# Minibinder mutations against a Rikenellaceae DUF4251 domain-containing protein

Target sequence: MKKVILLMAALMAVTFSAQAQKKSKAEKAAEKAKKEMMTAALIDRVIPAKNFQFVPYEYIQTNTGTTQINRYEYTKLRPNSMEVYMTNCPGVQTNRYEWLSCEKKKDNWVVKIKVVADNGNNLSFDFAVNSKTGIATLRVRSNKSLDQNNPGGANSITYKGNIREY

Starting minibinder: QDDEDEDYVEFVDLFSELSRKVRKKFKEKNGIPPDSRLTEEQQRELNKILHKKYGFSEMVLSVFDDPSPEQLKENIKYLKERLAEAKAQ

Here is the predicted structure of the unmutated complex.
């Protein structure tokens, strides 16, 4: 069947040619559903396999609004290793972390991890991953201040970012 | 619990959306290009607006440190209302 929808029957819309032809509402919905299915297939595979990276694009600390992250930063997970390089988070490069839980509820994966950072802080990583979009919220909490130059500073930070395969 | 995790994610999404909208309007009002980063001074001014107009004060910061389910739902309602105001402007 033709992909040229009933749009070509819209004679008056064509007469001024200033208006670009648009995909129909049904076609846009079908494309969105397909993208969401493809994204969910990726997310549903990599999260339970412990084989993904989280790439933040912004962070939130409790005393400010959002701050953009414009360079490549990450939390990388493999079944037997974890590597963290993110603004305002202690560095992590380890072959040990605790995978405490991993559950899918509706369209969201919820993952809870504990790890010891390179500086000795005990960190918890709480991921919430939207399977349809691959966008994740990551809450990092520490038993000590996240800012080494400010021992009385904030001990938590939240990131928004994308889940990617390697 | 499960509902708390969903509410926390919703809170973060709304908080982020409101922050981005207020920042965009702040840049427009101050002649700052949309792709430019704010200076420290500009960020402090934006934080004053977030605090005074939208209640991003330290007195509401307990949401990030294990909020009660009721407080989290109240903050979500508040952010939805503030987002509706920001979109109408």
């Amino acid at each position: 069947m033709k992909k040229v929808i009933l749009l070509m029957a819209a004679l008056m819309a064509v007469t001024f040619s200033a208006q670009a032809q648009k995909k129909s509402k049904a076609e846009k919905a079908a494309e969105k559903a397909k993208k969401e299915m493809m994204t969910a297939a990726l997310i549903d595979r990599v999260i339970p396999a412990k084989n993904f990276q989280f790439v933040p694009y912004e962070y939130i600390q409790t005393n400010t609004g959002t701050t953009q992250i414009n360079r490549y930063e990450y939390t990388k997970l493999r079944p037997n290793s974890m590597e963290v390089y993110m603004t305002n988070c202690p560095g992590v490069q380890t072959n040990r972390y605790e995978w405490l839980s991993c559950e899918k509820k509706k369209d969201n994966w919820v993952v809870k991890i504990k790890v010891v950072a390179d500086n000795g802080n005990n960190l918890s990583f709480d991921f919430a991953v939207n399977s349809k979009t691959g966008i994740a919220t990551l809450r990092v909490r520490s038993n000590k201040s996240l800012d080494q130059n400010n021992p009385g500073g904030a001990n938590s930070i939240t990131y928004k970012g994308n889940i990617r395969e390697y | 619990q499960d509902d708390e995790d969903e509410d926390y994610v919703e809170f973060v999404d709304l908080f982020s959306e409101l922050s981005r909208k207020v920042r965009k309007k702040f840049k427009e009002k101050n002649g700052i290009p949309p792709d430019s980063r704010l200076t420290e001074e500009q960020q402090r001014e934006l934080n004053k607006i977030l605090h005074k107009k939208y209640g991003f004060s330290e007195m509401v910061l307990s949401v990030f440190d294990d909020p009660s389910p009721e407080q989290l739902k109240e903050n979500i309602k508040y952010l939805k209302e503030r987002l509706a105001e920001a979109k109408a402007q």

Every structure and outcome here is a computed prediction, and none comes from measurement.

## Helix 1 and helix 3 on the target's strands

Grafting Y8->Q and L50->I onto the starting design, the initial reference, greatly loosens its predicted grip. Binder Y8 lies against target R139 and hydrogen-bonds to T158, whereas binder L50 only grazes target G65. The candidate cannot be placed reliably on the target. Loss of the aromatic ring is the likelier cause, though the mutations are not separated.

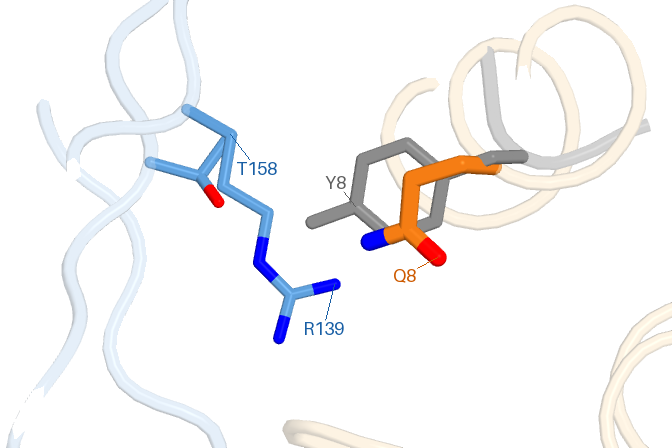
Y8->Q beside target R139 and T158, with the old side chain in gray, the new one in orange and target residues in blue. Here and below, any dashes link polar atoms that lie close in one sampled model; the description keeps to bonds found in a majority of the models.

Carrying V12->S and F15->T, the binder is predicted to bind far more weakly. In the reference, V12 nestles among target T137, T158 and K160, and binder F15 covers target I60 and G65. Small hydroxyl side chains offer less nonpolar surface to bury, which may be why no convincing complex emerges.

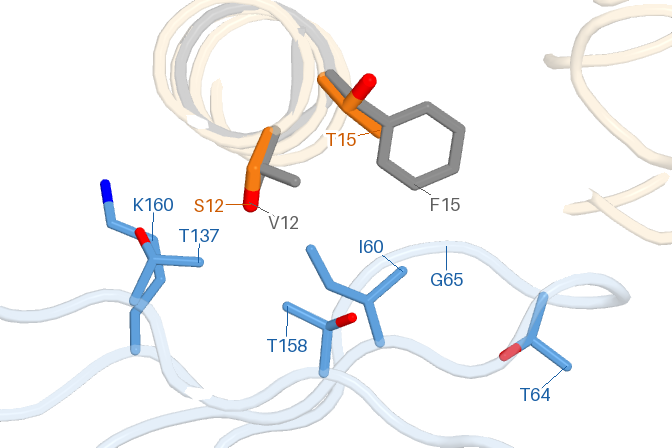
V12->S and F15->T laid onto the reference pose, near target I60, G65, T137, T158 and K160.

The expected effect of S19->D, F64->E and D66->E on affinity is detrimental. The binder shifts, and its E66 forms salt bridges with target R139 and R141. However, E64 keeps none of the contacts that F64 makes with target I60, T62 and R139, and binder D19 brings a negative charge near target E58. The new ion pairs apparently fail to offset the lost packing and added repulsion.

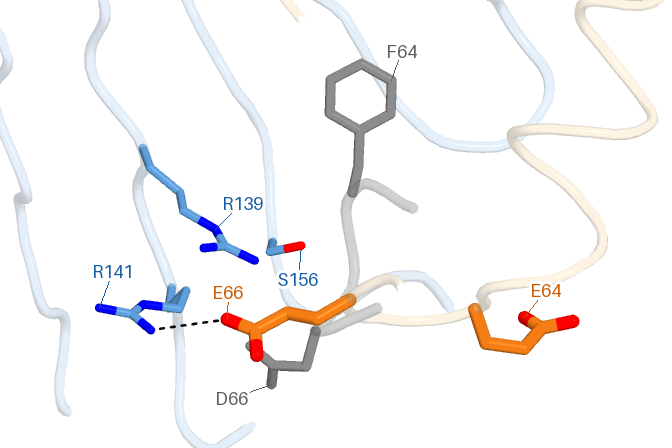
F64->E and D66->E near target R139 and R141, with the old binder laid onto the new pose.

Consider F15->N alone. Predicted affinity drops sharply, and the binder finds no dependable position. The ring over target I60 and G65 gives way to an amide that is costly to remove from water, suggesting that this site needs a nonpolar side chain.

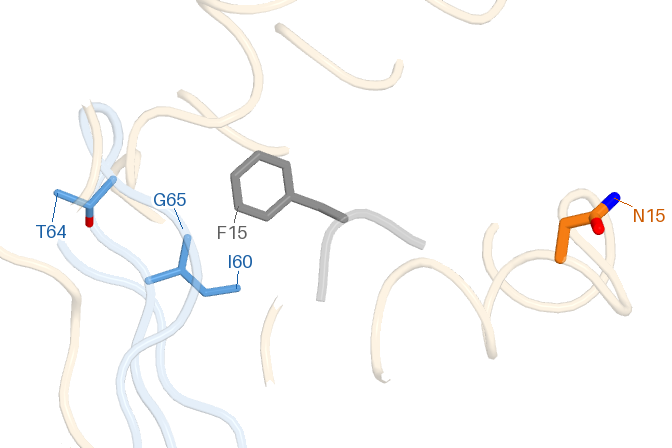
F15->N laid onto the reference pose, near target I60, T64 and G65.

With Y8->R, R23->V and D66->E introduced, computed affinity falls steeply. No reliable complex is available to inspect, but binder R8 would put a positive charge beside target R139, and V23 cannot reproduce the hydrogen bonds from binder R23 to target T66. Either could outweigh any attraction between binder E66 and the target's arginines.

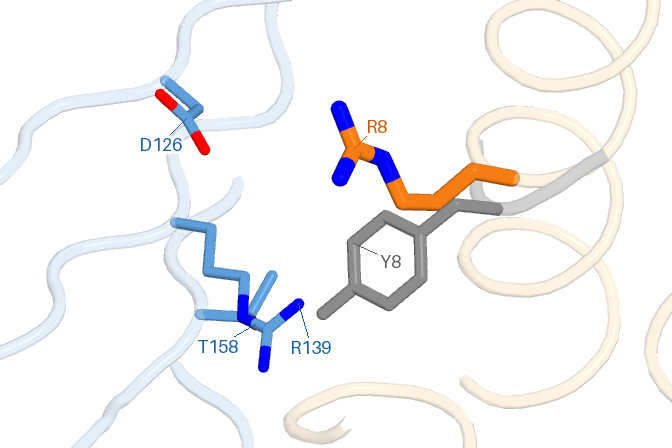
Y8->R near target D126, R139 and T158.

Together, V12->A, R20->L, R23->V and L61->R greatly weaken predicted binding, leaving the binder's placement uncertain. Alanine offers less bulk to target T137, T158 and K160, while replacing the two arginines removes a salt bridge to target E58 and hydrogen bonds to T66. Binder R61 also adds charge where leucine rests on target T62. No single mutation can be blamed.

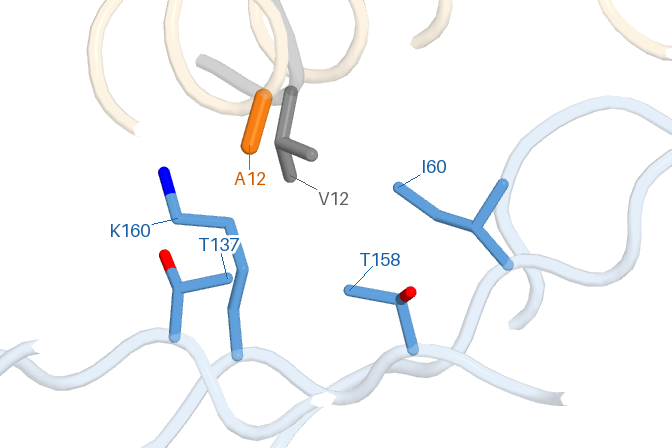
V12->A laid onto the reference pose, near target T137, T158 and K160.

Grafting V9->E onto the reference loosens its modelled hold severely, and no trustworthy pose remains. Binder V9 only brushes target A128 and T137, so lost contacts explain little. A plausible reason is that glutamate would be partly buried there without a compensating charge.

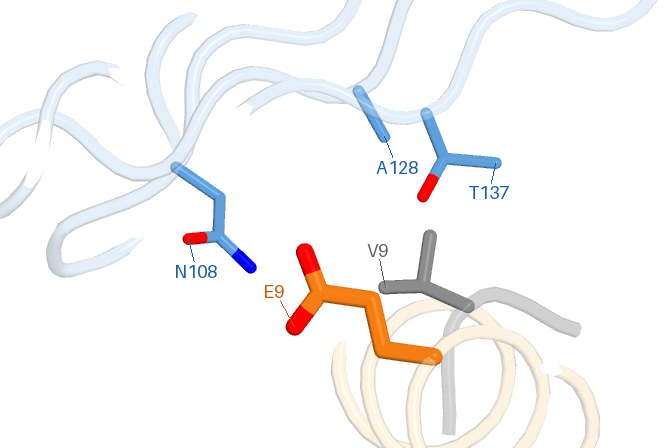
V9->E near target N108, A128 and T137.

## The binder loop beside target N70

Carrying R37->Y, the binder is predicted to bind better than the starting design. Arginine leans on target N70, while tyrosine spans both Q68 and N70, and binder Q43 now meets target T67. A flat ring probably suits these amide side chains better than a flexible charged chain does. This candidate becomes the reference.

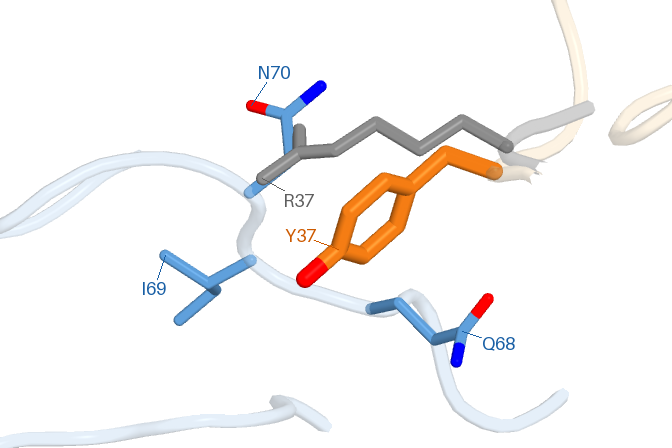
R37->Y near target Q68, I69 and N70, with the old binder laid onto the new pose.

## The middle of helix 1

The computed effect of Y8->F with F15->V is beneficial, and both are carried forward. Binder F8 still lies against target R139 and T158 without the hydrogen bond to T158, so the ring appears to matter more than the hydroxyl. Binder V15 keeps target I60 but gives up G65 and T66, and binder S57 gains contact with target N63. Valine is close in size to the threonine tried earlier, which points to nonpolar character over bulk at position 15. Which mutation supplies the gain is unresolved.

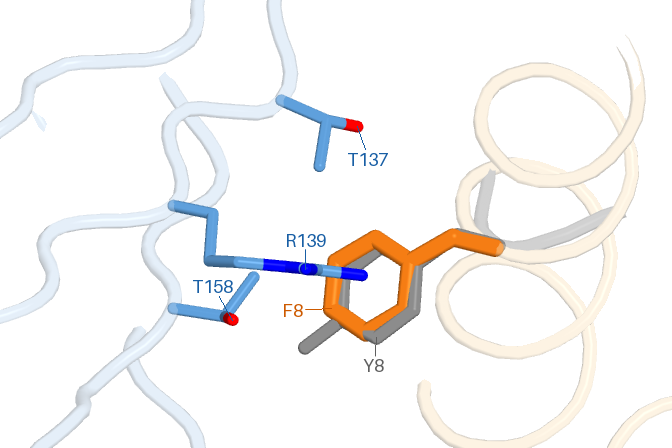
Y8->F near target T137, R139 and T158.

Consider S16->Y. Relative to the reference, predicted affinity is much lower. Binder S16 hydrogen-bonds to target E58, whereas tyrosine bonds to the backbone of target E58 and K160 and also presses against Y59, I60 and T66. Meanwhile binder V12 loses target K160, and binder S19 loses its bond to the target T66 backbone. Despite its added contacts, the large ring may crowd a site that fits serine.

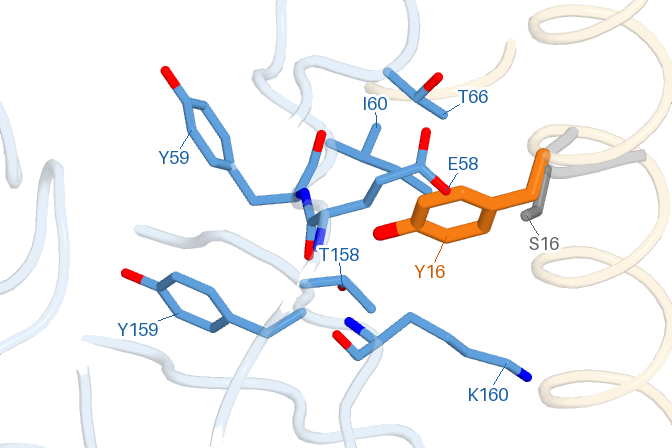
S16->Y among target E58, Y59, I60, T66 and K160.

## The target's stretch from I60 to T67

With Q1->N, S19->A and Q43->N introduced, expected affinity holds about steady, and the reference stays as it is. Position 1 has no lasting target contact either way. Binder N43 hydrogen-bonds to target T67 and the T66 backbone, and binder N47 gains bonds to the backbone of target T64 and T66. In exchange, binder positions 19 and 23 lose their bonds to T66, so one polar network seems to replace another of similar worth.

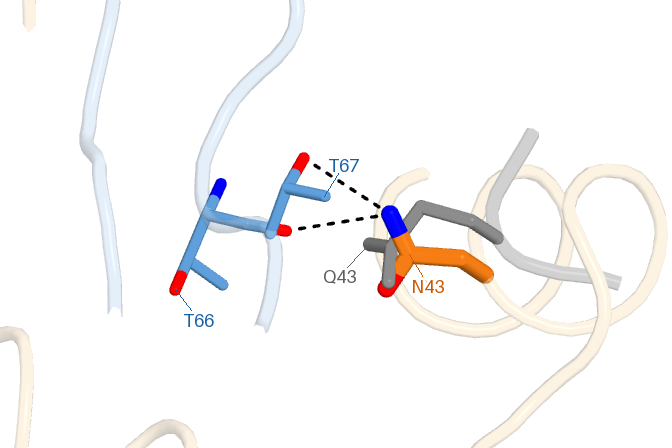
Q43->N beside target T66 and T67.

S19->A paired with V60->L weakens predicted binding. Binder L60 reaches target T62 as well as I60, but alanine cannot keep serine's bond to the target T66 backbone. Binder R23 loses its bond to that backbone too, and binder F8 and S57 part from target T158 and N63, respectively. These losses may outweigh the extra packing.

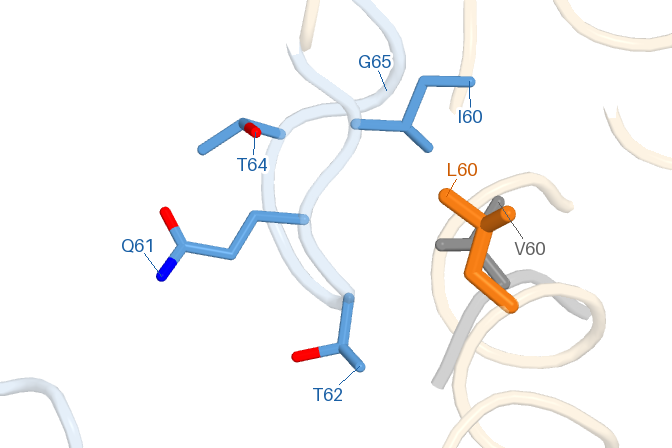
V60->L near target I60, Q61 and T62.

Grafting D5->E, Q43->N, V60->L and L61->V onto the reference tightens its predicted grip, and all four are kept. Where D5 only skims the target, the longer E5 forms salt bridges with target K105 and K112. Binder L60 covers target I60 and T62, and the smaller V61 retains T62. Binder N43 and N47 again bond to the target backbone as binder S19 and R23 release theirs. Both Q43->N and V60->L appear in earlier candidates that bring no gain, so the benefit may lie in the other mutations or in the combination.

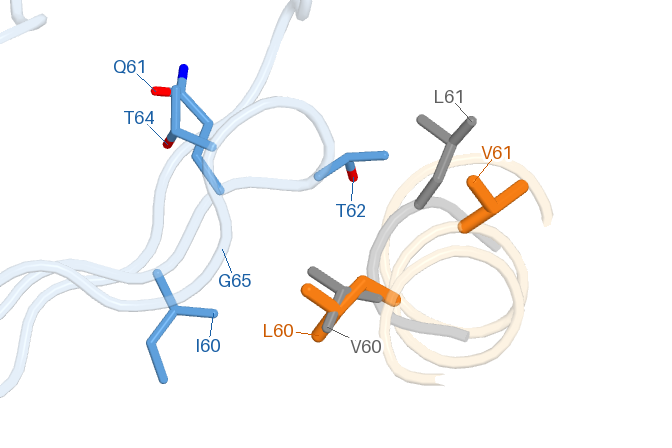
V60->L and L61->V near target I60, T62 and T64.

## Helix 3 and the start of helix 1

Carrying F8->R, L60->R and F64->Y, the binder is heavily impaired in modelled binding. Binder R8 faces the like charge of target R139 where a ring lay before, and binder R60 loses target I60 and T62. The pose shifts, with binder Y64 touching target T62 instead of I60 and binder N43 letting go of target T66 and T67. Arginine seems poorly suited to both packing sites, though the tyrosine's share is unknown.

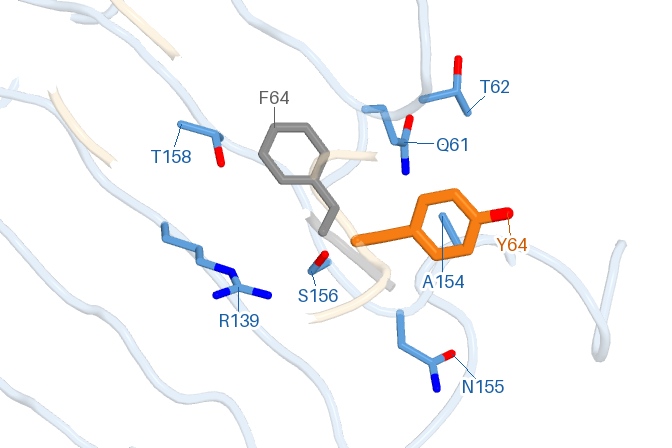
F64->Y near target Q61, T62, R139 and S156.

The predicted effect of E5->P, E6->M, V9->I and D13->E is strongly detrimental. Binder P5 touches target V110 but forfeits the salt bridges to K105 and K112, and proline may also disturb helix 1. Binder M6 and I9 pick up target N108 and A128, respectively, while binder E13 preserves the bridge to target K160. Position 5 is the leading suspect, although it is not tested alone.

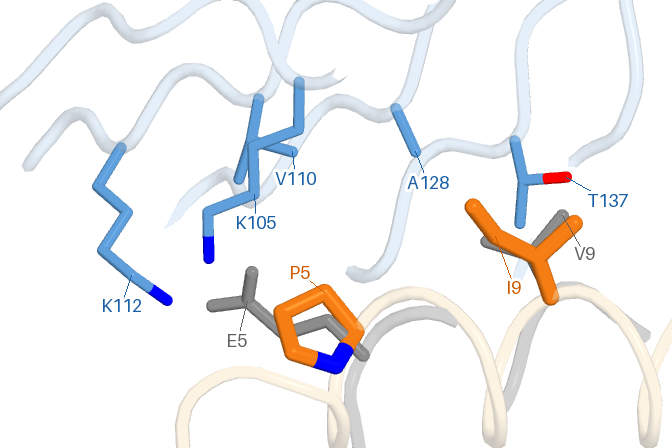
E5->P and V9->I near target K105, V110, K112 and A128.

## Binder position 19 and sites off the interface

Consider S19->A, K48->R and K77->A. Computed affinity rises above that of the reference, and the mutations are retained. Positions 48 and 77 make no lasting target contact before or after, and A19 rests on target T66 just as serine does. In this reference S19 already lacks its hydrogen bond, so alanine may favor the helix at little cost. Binder F64 gains contact with target Q61, but the contacts do not clearly explain the improvement.

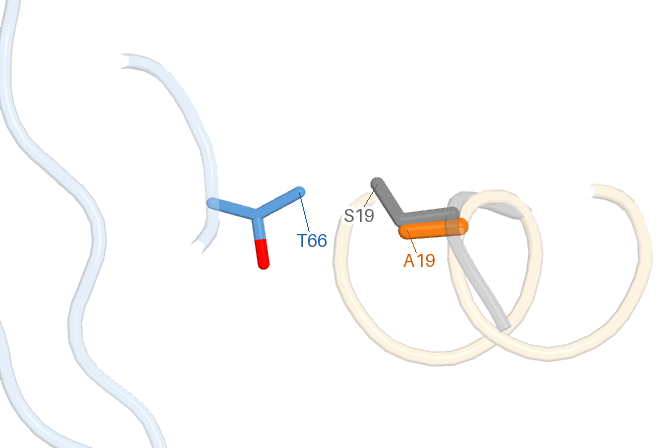
S19->A beside target T66.

## The whole interface

That candidate is the best overall and is predicted to bind far better than the starting design, with a confidently modelled interface. It carries D5->E, Y8->F, F15->V, S19->A, R37->Y, Q43->N, K48->R, V60->L, L61->V and K77->A.

Final sequence: QDDEEEDFVEFVDLVSELARKVRKKFKEKNGIPPDSYLTEEQNRELNRILHKKYGFSEMLVSVFDDPSPEQLKENIAYLKERLAEAKAQ

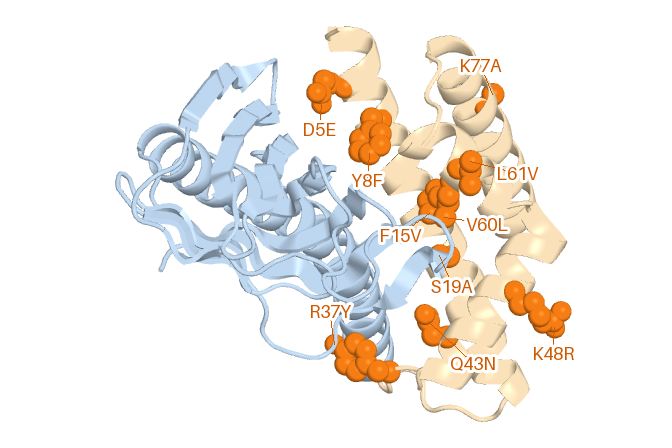
The final complex, with the target in pale blue, the binder in pale orange and side chains that differ from the start as orange spheres.

The predictions favor a nonpolar binder face across the target's strands. This means an aromatic ring at position 8 against target R139 and T158, valine at 12 among target T137, T158 and K160, and hydrophobic side chains at 15, 60, 61 and 64 around target I60 to T62. In the binder loop, they favor tyrosine at 37 against target Q68 and N70, the one gain traced to a single mutation.

Around this core, the favored design places acidic residues at 2, 5 and 13 opposite target K105, K112 and K160. It keeps a small serine at 16 for target E58 and alanine at 19 against target T66, while asparagines at 43 and 47 hydrogen-bond along target T64 to T67.

The predictions most directly disfavor glutamate at binder position 9, asparagine at 15 and tyrosine at 16. Less directly, the combined mutations argue against proline at 5, arginine at 8 or 60, acidic residues at 19 or 64, and shrinking the valine at 12. Added salt bridges and hydrogen bonds appear unable to make up for disturbed packing at the center of this interface.